# A helical minibinder on ribonuclease P protein component 4

The surface that the binder covered on ribonuclease P protein component 4 was mostly helical and rich in arginine, with leucine, isoleucine and tyrosine side chains lying among the positive charges. The binder was a 94-residue helical protein. Every structure and outcome described here was computed, and none was measured.

Target sequence: MDNKDAHRIAKKRIEYLLALAESEALRDNFLRGKRYVELARRIGLRTNTSMPKGFMYCRKCLNPLIPGKNCHVRLRSNRVVIHCHNCGNIKRIPYLKEKRKAKKCQGFQEPS

Starting binder: DDEEDELIERDAKEMAKALIDIPKDTASDKSDQEDIEKAVKFFAEMAKEDPEFRKYFLKYAEEMLKEEDEMDEEARSLLRSFMKKLRAKFKKMS

Modelled complex:
């Protein structure tokens, strides 16, 4: 099995585990959801496969995050603020202004 | 190769434990069948292209099911039915 096959298999395994984790978190089974996130992260580390960008989880306690159940999501200035209720971790994600610069550079030199 | 096999075995053992623990972790016994069936589908897809994973997963899931003393008979019967379906599905993948 070559590295391309191992990476592809790992990506599929991660996606399936995270779908399980989300399903468990929606049913308030946060301990089981955390186990699936932990497994997915271990597989990713073993195979140098990143976690999918669209999956919300706490990077400190590894709980899957469901807004309104186990976390708060707030907009502040130019950031998305996510507060995990399980461990108290606060994550701040900047708005994607950097993508506007990349898109702007592709064929335009107009100021925005 | 031997280091990769050890990692596959570890992953399979951990995922097998996650499956066997489903009846222990749920808030309601009524959802166990649905949860187990969902897990079967996901674990089968994970193992689709990895025969070593399938081997270790079945090995540890069967061992853990035999060794689990605190599982009630209804949950044990459900997991036995699931393991039978999973073994049949893995056999067709070879």
């Amino acid at each position: 099995m070559d590295n391309k096959d191992a990476h592809r298999i790992a990506k599929k395994r991660i996606e399936y585990l995270l779908a399980l984790a989300e399903s468990e978190a929606l049913r308030d089974n946060f301990l089981r959801g955390k186990r699936y996130v932990e497994l997915a992260r271990r597989i990713g580390l073993r195979t140098n496969t990143s976690m999918p960008k669209g999956f919300m989880y706490c990077r400190k306690c590894l709980n899957p995050l469901i807004p309104g159940k186990n976390c708060h999501v707030r907009l502040r200035s130019n950031r998305v603020v996510i507060h995990c209720h399980n461990c108290g971790n606060i994550k701040r994600i900047p708005y994607l202004k950097e993508k506007r610069k990349a898109k702007k550079c592709q064929g335009f030199q107009e100021p925005s | 190769d031997d280091e990769e096999d050890e990692l596959i075995e570890r992953d399979a053992k951990e995922m097998a434990k996650a499956l066997i623990d489903i009846p222990k972790d749920t808030a309601s016994d009524k959802s166990d069948q649905e949860d187990i069936e969902k897990a079967v589908k996901f674990f089968a897809e994970m193992a689709k292209e990895d025969p070593e994973f399938r081997k270790y997963f079945l090995k540890y899931a069967e061992e853990m099911l035999k060794e689990e003393d605190e599982m009630d008979e209804e949950a044990r019967s459900l997991l036995r039915s699931f393991m039978k379906k999973l073994r049949a599905k893995f056999k067709k993948m070879s």

In the starting model, the acidic residues D11, E14, D21 and D25 on the binder's first helix paired with the target's R46, R42, R35 and R32. The second helix laid F42, F43 and M46 against the target's Y16, L17 and L20, and in the following loop E49 and D50 met the target's R8 and R13. Each variant was made from the best design so far, called the template, and compared with it. All mutations were in the binder.

## 1. D21E/I22L

Predicted affinity was lower for D21E/I22L, and the starting design remained the template. In its first helix, D21 formed a salt bridge with the target's R35, while I22 lay against the target's R32 and hydrogen-bonded to it through the backbone. The variant could not be placed reliably on the target. Both mutations preserved chemical class but changed reach or branching, so this region may have been sensitive to shape, although their separate effects were unknown.

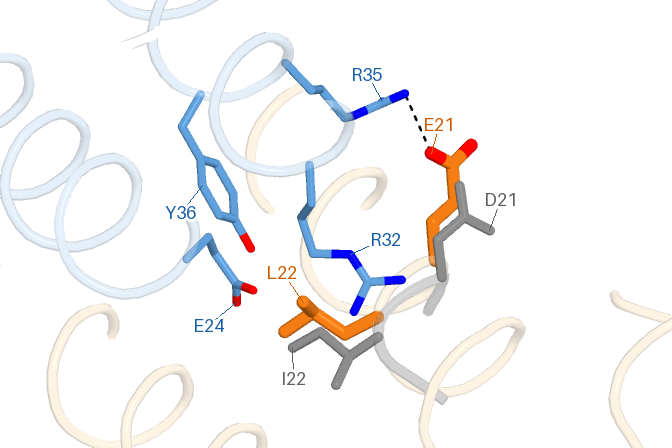
D21E/I22L near the target's E24, R32, R35 and Y36, with old side chains in gray, new ones in orange and target residues in blue. In every panel, a dashed line is a polar contact in that particular model; the description keeps to bonds found in a majority of the models.

## 2. D1S

D1S was disfavored by the calculation and was dropped. The binder's N-terminal aspartate had no stable contact with the target, yet the serine variant yielded no dependable binding pose. The contacts did not explain this result.

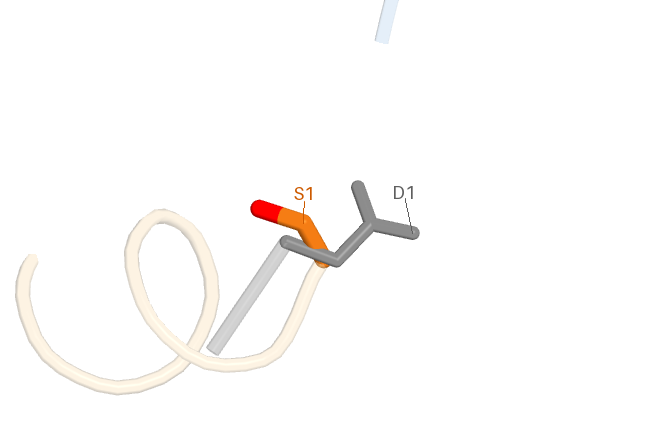
D1S, with no target residue close enough to be drawn.

## 3. D35S

D35S came out far ahead in the prediction and became the template. On the second helix, D35 had formed salt bridges with the target's R27 and R32, but it also sat close to the target's E24, another negative charge. Serine gave up the salt bridges and hydrogen-bonded to both E24 and R27. A small neutral hydroxyl can donate and accept hydrogen bonds, which probably suited this site of mixed charge better than a carboxylate did.

The interface also shifted elsewhere. The binder's E4 and R10 gained contact with the target's M1 and R46, respectively, while the binder's K38 lost the target's L20, and M46 lost both L17 and its backbone hydrogen bond to R13.

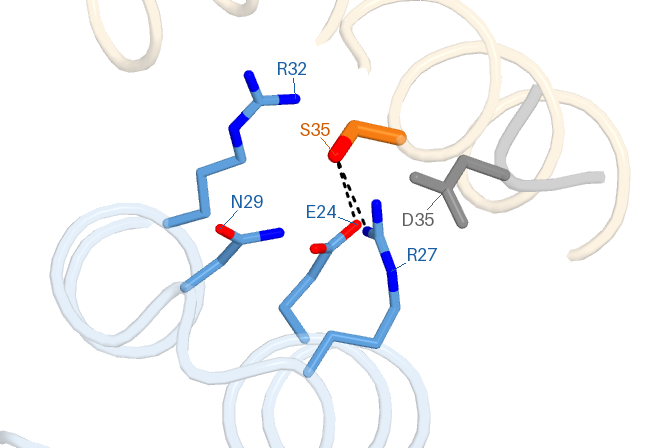
D35S among the target's E24, R27, N29 and R32.

## 4. K30M/D50K

K30M/D50K was predicted to be severely damaging, so the D35S template stood. K30, on the second helix, had no lasting contact with the target, whereas D50, in the loop after that helix, formed a salt bridge with the target's R13. No reliable complex emerged for the variant. Placing a positive lysine where an acid had faced arginine was a plausible cause, though the pair did not isolate it.

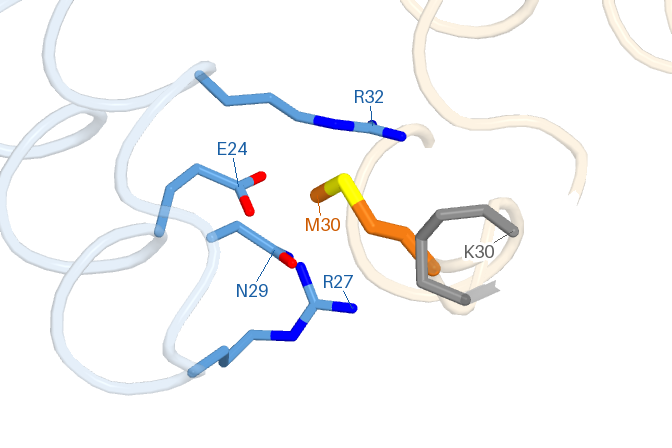
K30M with the target's E24, R27, N29 and R32, the variant laid onto the earlier design's pose.

## 5. S35P/A39Q

The calculation strongly disfavored S35P/A39Q, which was discarded. In the template, S35 hydrogen-bonded to the target's E24 and R27, and A39 just grazed the target's L20 and Y36. The variant adopted a different pose, with P35 making no consistent contact and Q39 only brushing the target's R13. Proline lacks a hydroxyl and disrupts helices, while glutamine needs more room than alanine. Either could have dislodged the second helix.

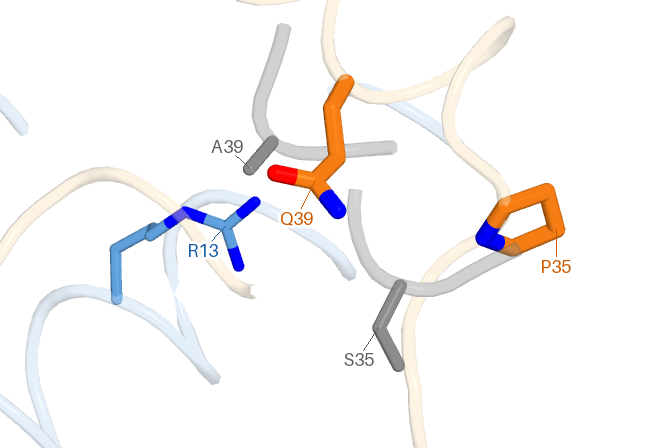
S35P/A39Q and the target's R13, with the old binder laid onto the new pose.

## 6. F42D/D50W

With F42D/D50W, predicted affinity was much lower, and the template was unchanged. F42, on the second helix, had rested on the target's Y16, A19 and L20, and D50 had paired with the target's R13. The variant had no trustworthy pose. It brought a charge to a largely nonpolar patch and replaced a salt-bridging acid with a bulky ring, and either change may have been costly.

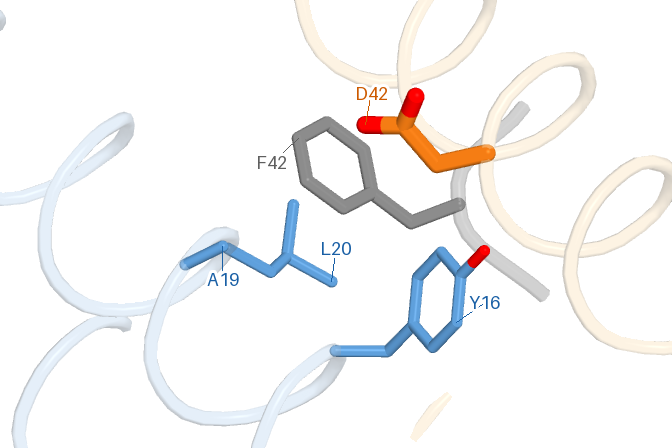
F42D beside the target's Y16, A19 and L20, the variant laid onto the earlier design's pose.

## 7. I8A/E45M

I8A/E45M fell far behind in the prediction and was not kept. Position 8, on the first helix, only skimmed the target's R13 before and after, and M45, on the second, lay on the target's Y16 as E45 had. Elsewhere, the binder's E4 lost contact with the target's M1, and K38 no longer packed against the target's R27. These modest changes did not readily account for so large an effect. Shortening I8 might have loosened the binder's own packing, but that was conjecture.

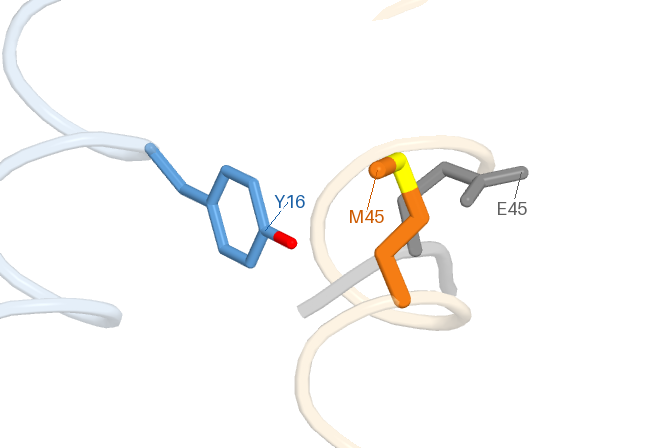
E45M next to the target's Y16.

## 8. E14D/F42A

E14D/F42A was predicted to be advantageous, and both mutations entered the template. On the first helix, the shorter D14 kept the glutamate's contact with the target's L39 and its salt bridges to R42 and R46. On the second, A42 retained the target's L20 but gave up Y16 and A19.

The binder's M46 regained the target's L17 and the backbone hydrogen bond to R13, and S31 gained a backbone hydrogen bond to the target's R27. Packing was lost from the binder's D11, M15 and K38 to the target's I43, L17 and R27, respectively. Removing the ring may have let the second helix settle differently, but neither mutation could be credited alone. The aromatic side chain at position 42 was evidently dispensable in this design.

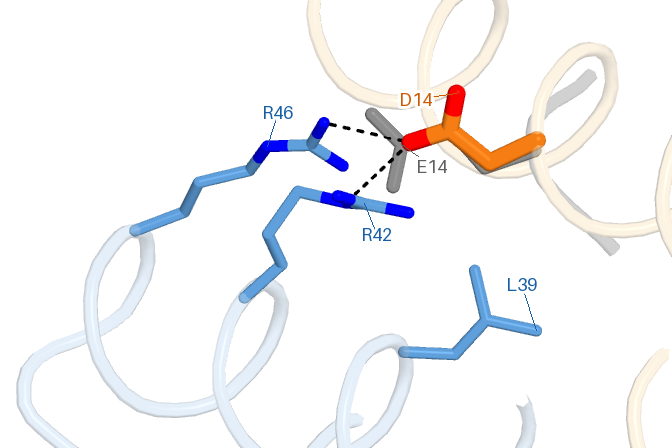
E14D with the target's L39, R42 and R46.

## 9. D25E

D25E was predicted to be tolerated, with no real gain, and was not adopted. Either acid at this first-helix position lay against the target's L31 and R32 and formed salt bridges with R32 and R35. The flexible arginines presumably accommodated the extra methylene. The binder's A18 gained contact with the target's R35, while R10 lost its packing and D14 its salt bridge at the target's R46.

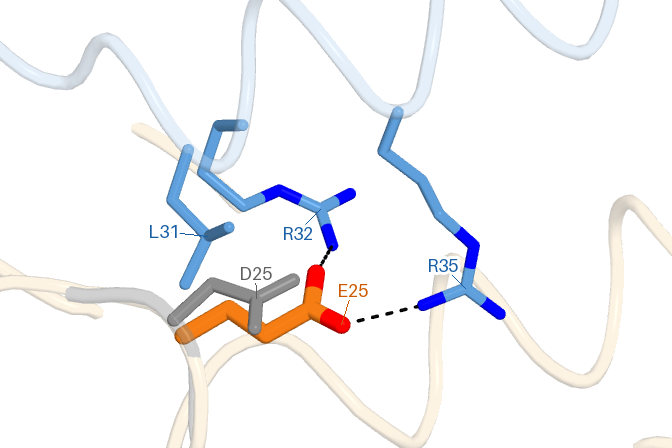
D25E alongside the target's L31, R32 and R35.

## 10. E34K/E45G

E34K/E45G came out level in the prediction, leaving the template in place. Both positions were on the second helix. K34 still lay against the target's R27 but could not form the salt bridge that E34 had, and G45 kept only a faint contact with the target's Y16. The binder's K38 was no longer close to the like charge of R27, D11 regained the target's I43, and M46 lost its backbone hydrogen bond to the target's R13. Neither glutamate appeared essential, although opposing effects could have cancelled.

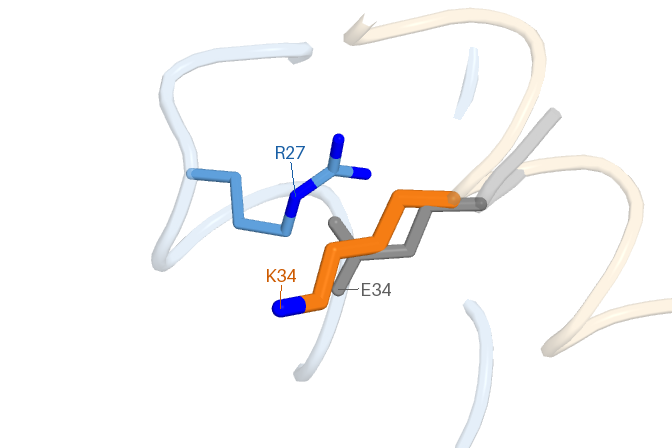
E34K next to the target's R27.

## 11. K30S

Predicted affinity was essentially unchanged by K30S, and the template kept its lysine. Neither side chain engaged the target consistently, though the binder's R10 and D14 lost their respective packing and salt bridge with the target's R46. Since the lysine could be spared, the result pointed toward D50K as the more likely problem in variant 4, without clearing methionine at position 30.

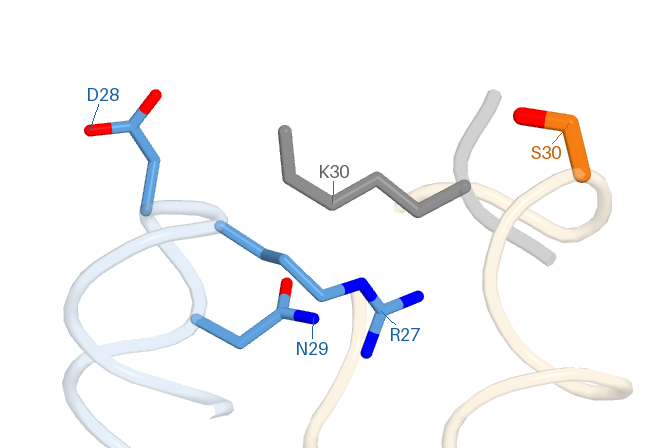
K30S near the target's R27, D28 and N29.

## 12. E4L/L7I

The calculation favored E4L/L7I, which became the template. Near the start of the first helix, E4 had lain against the target's M1, and L4 instead met the target's D2. L7 had by then only a marginal contact with the target's R46, whereas I7 packed against it. The binder's D11 and M15 gained contact with the target's I43 and L39, respectively, while D14 lost L39.

Leucine removed a negative charge near the target's acidic D2, and isoleucine may have fitted better along the aliphatic stem of R46. The predicted benefit belonged to the pair.

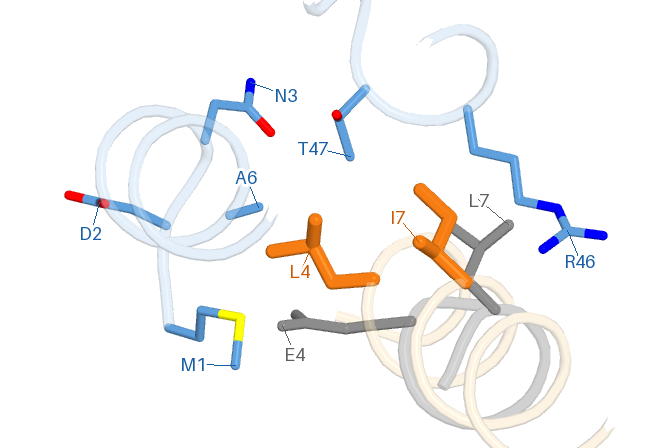
E4L/L7I with the target's M1, D2, N3, A6, R46 and T47.

## 13. R10Q

R10Q was predicted to be neutral and was not carried forward. Arginine and glutamine at this first-helix position both lay against the target's R46. Removing a positive charge beside an arginine might have been expected to help, but this contact seemed largely indifferent to charge.

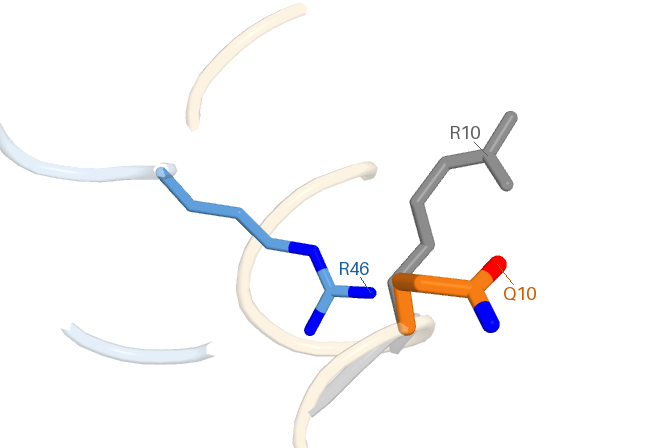
R10Q beside the target's R46.

## 14. M15V

The calculation neither favored nor disfavored M15V, so methionine stayed. M15 reached from the first helix to the target's L39 and I43, which the shorter valine scarcely reached. The binder's neighboring D14 regained contact with L39, perhaps offsetting part of the loss.

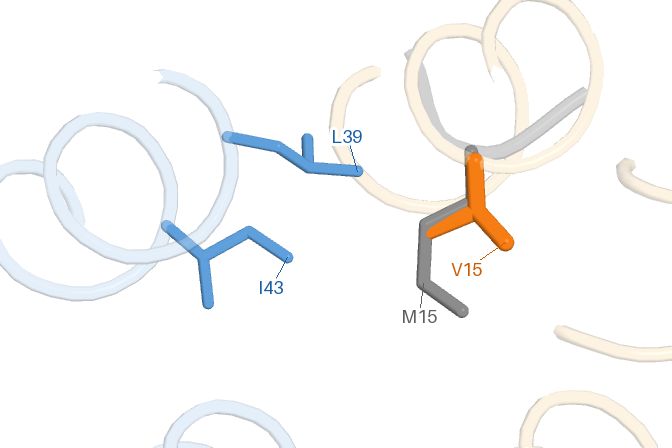
M15V facing the target's L39 and I43.

## 15. S31R

S31R left predicted affinity about the same, and the template was retained. On the second helix, S31 hydrogen-bonded to the target's R27 and N29, and arginine kept only the bond to N29. Farther away, the binder's D50 gained contact with the target's M1. A position at the rim of the interface may have left room for the long cation to avoid R27.

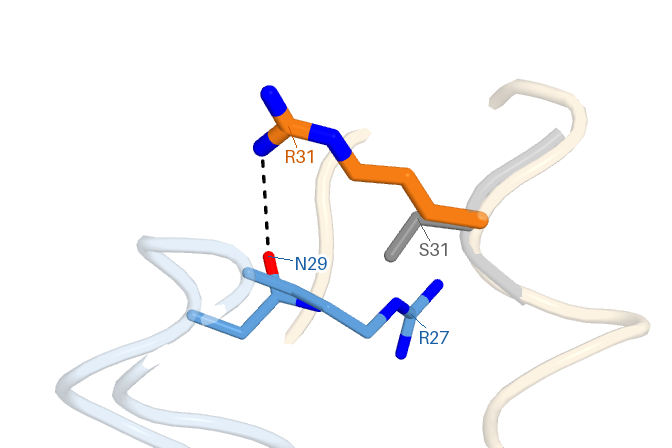
S31R near the target's R27 and N29.

## 16. D11W/S35E

D11W/S35E was predicted to be highly damaging and was rejected. On the first helix, D11 had packed against the target's I43 and formed a salt bridge with R46, while on the second, S35 had hydrogen-bonded to the target's E24 and R27. The variant gave no credible pose. Tryptophan replaced a compact acid with a large neutral ring, and glutamate restored a negative charge at the position facing E24. The second change fitted the repulsion inferred from D35S, but either could have contributed.

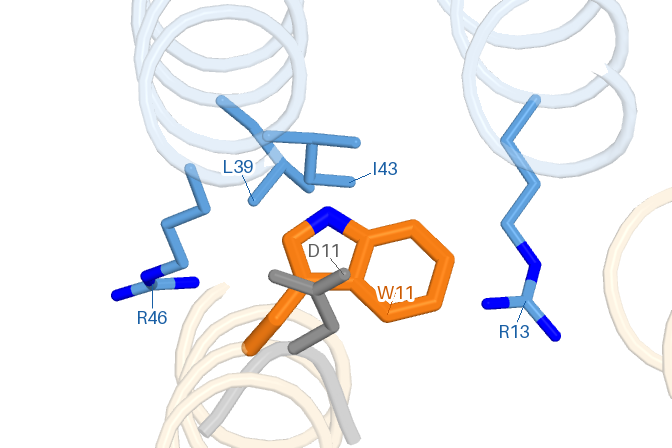
D11W with the target's R13, L39, I43 and R46, the variant laid onto the earlier design's pose.

## The resulting design and the target's preferences

The best design was variant 12, which carried E4L/L7I/E14D/D35S/F42A. It came out far ahead of the starting binder in the prediction, and its interface was modelled with confidence.

Final binder: DDELDEIIERDAKDMAKALIDIPKDTASDKSDQESIEKAVKAFAEMAKEDPEFRKYFLKYAEEMLKEEDEMDEEARSLLRSFMKKLRAKFKKMS

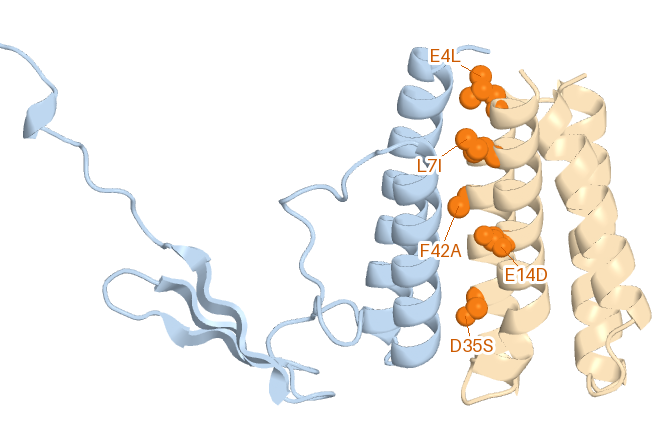
The whole final complex, with the target in pale blue, the binder in pale orange and the side chains that differ from the start as orange spheres.

The predictions favored a binder that met the target's arginines with well-placed acids: D11 and D14 at R46 and R42, D25 at R32 and R35, and E49 and D50 at R8 and R13. Either acid served at positions 14 and 25. The clearest preference, and the only gain traced to a single mutation, was for small, neutral serine over aspartate at binder position 35, where the target's E24 lay beside R27.

Nonpolar side chains completed the favored interface. The binder's L4 and I7 met the target's D2 and R46, M15 covered L39 and I43, and I22 lay on R32. The binder's A42, F43 and M46 covered the target's Y16, L17 and L20, with F53 against R13, although F43, M46 and F53 were never varied. Binder positions 10, 15, 30 and 31 accepted the alternatives tried, as did 34 and 45 when changed together.

The calculations argued against an acid at binder position 35. They also disfavored variants with proline there, aspartate at 42, tryptophan at 11, or lysine or tryptophan at 50, though each of these came with a second mutation. D21E/I22L, I8A/E45M and D1S were disfavored as well, so neither conservative chemistry nor a lack of close contact guaranteed that a mutation would be harmless in the prediction.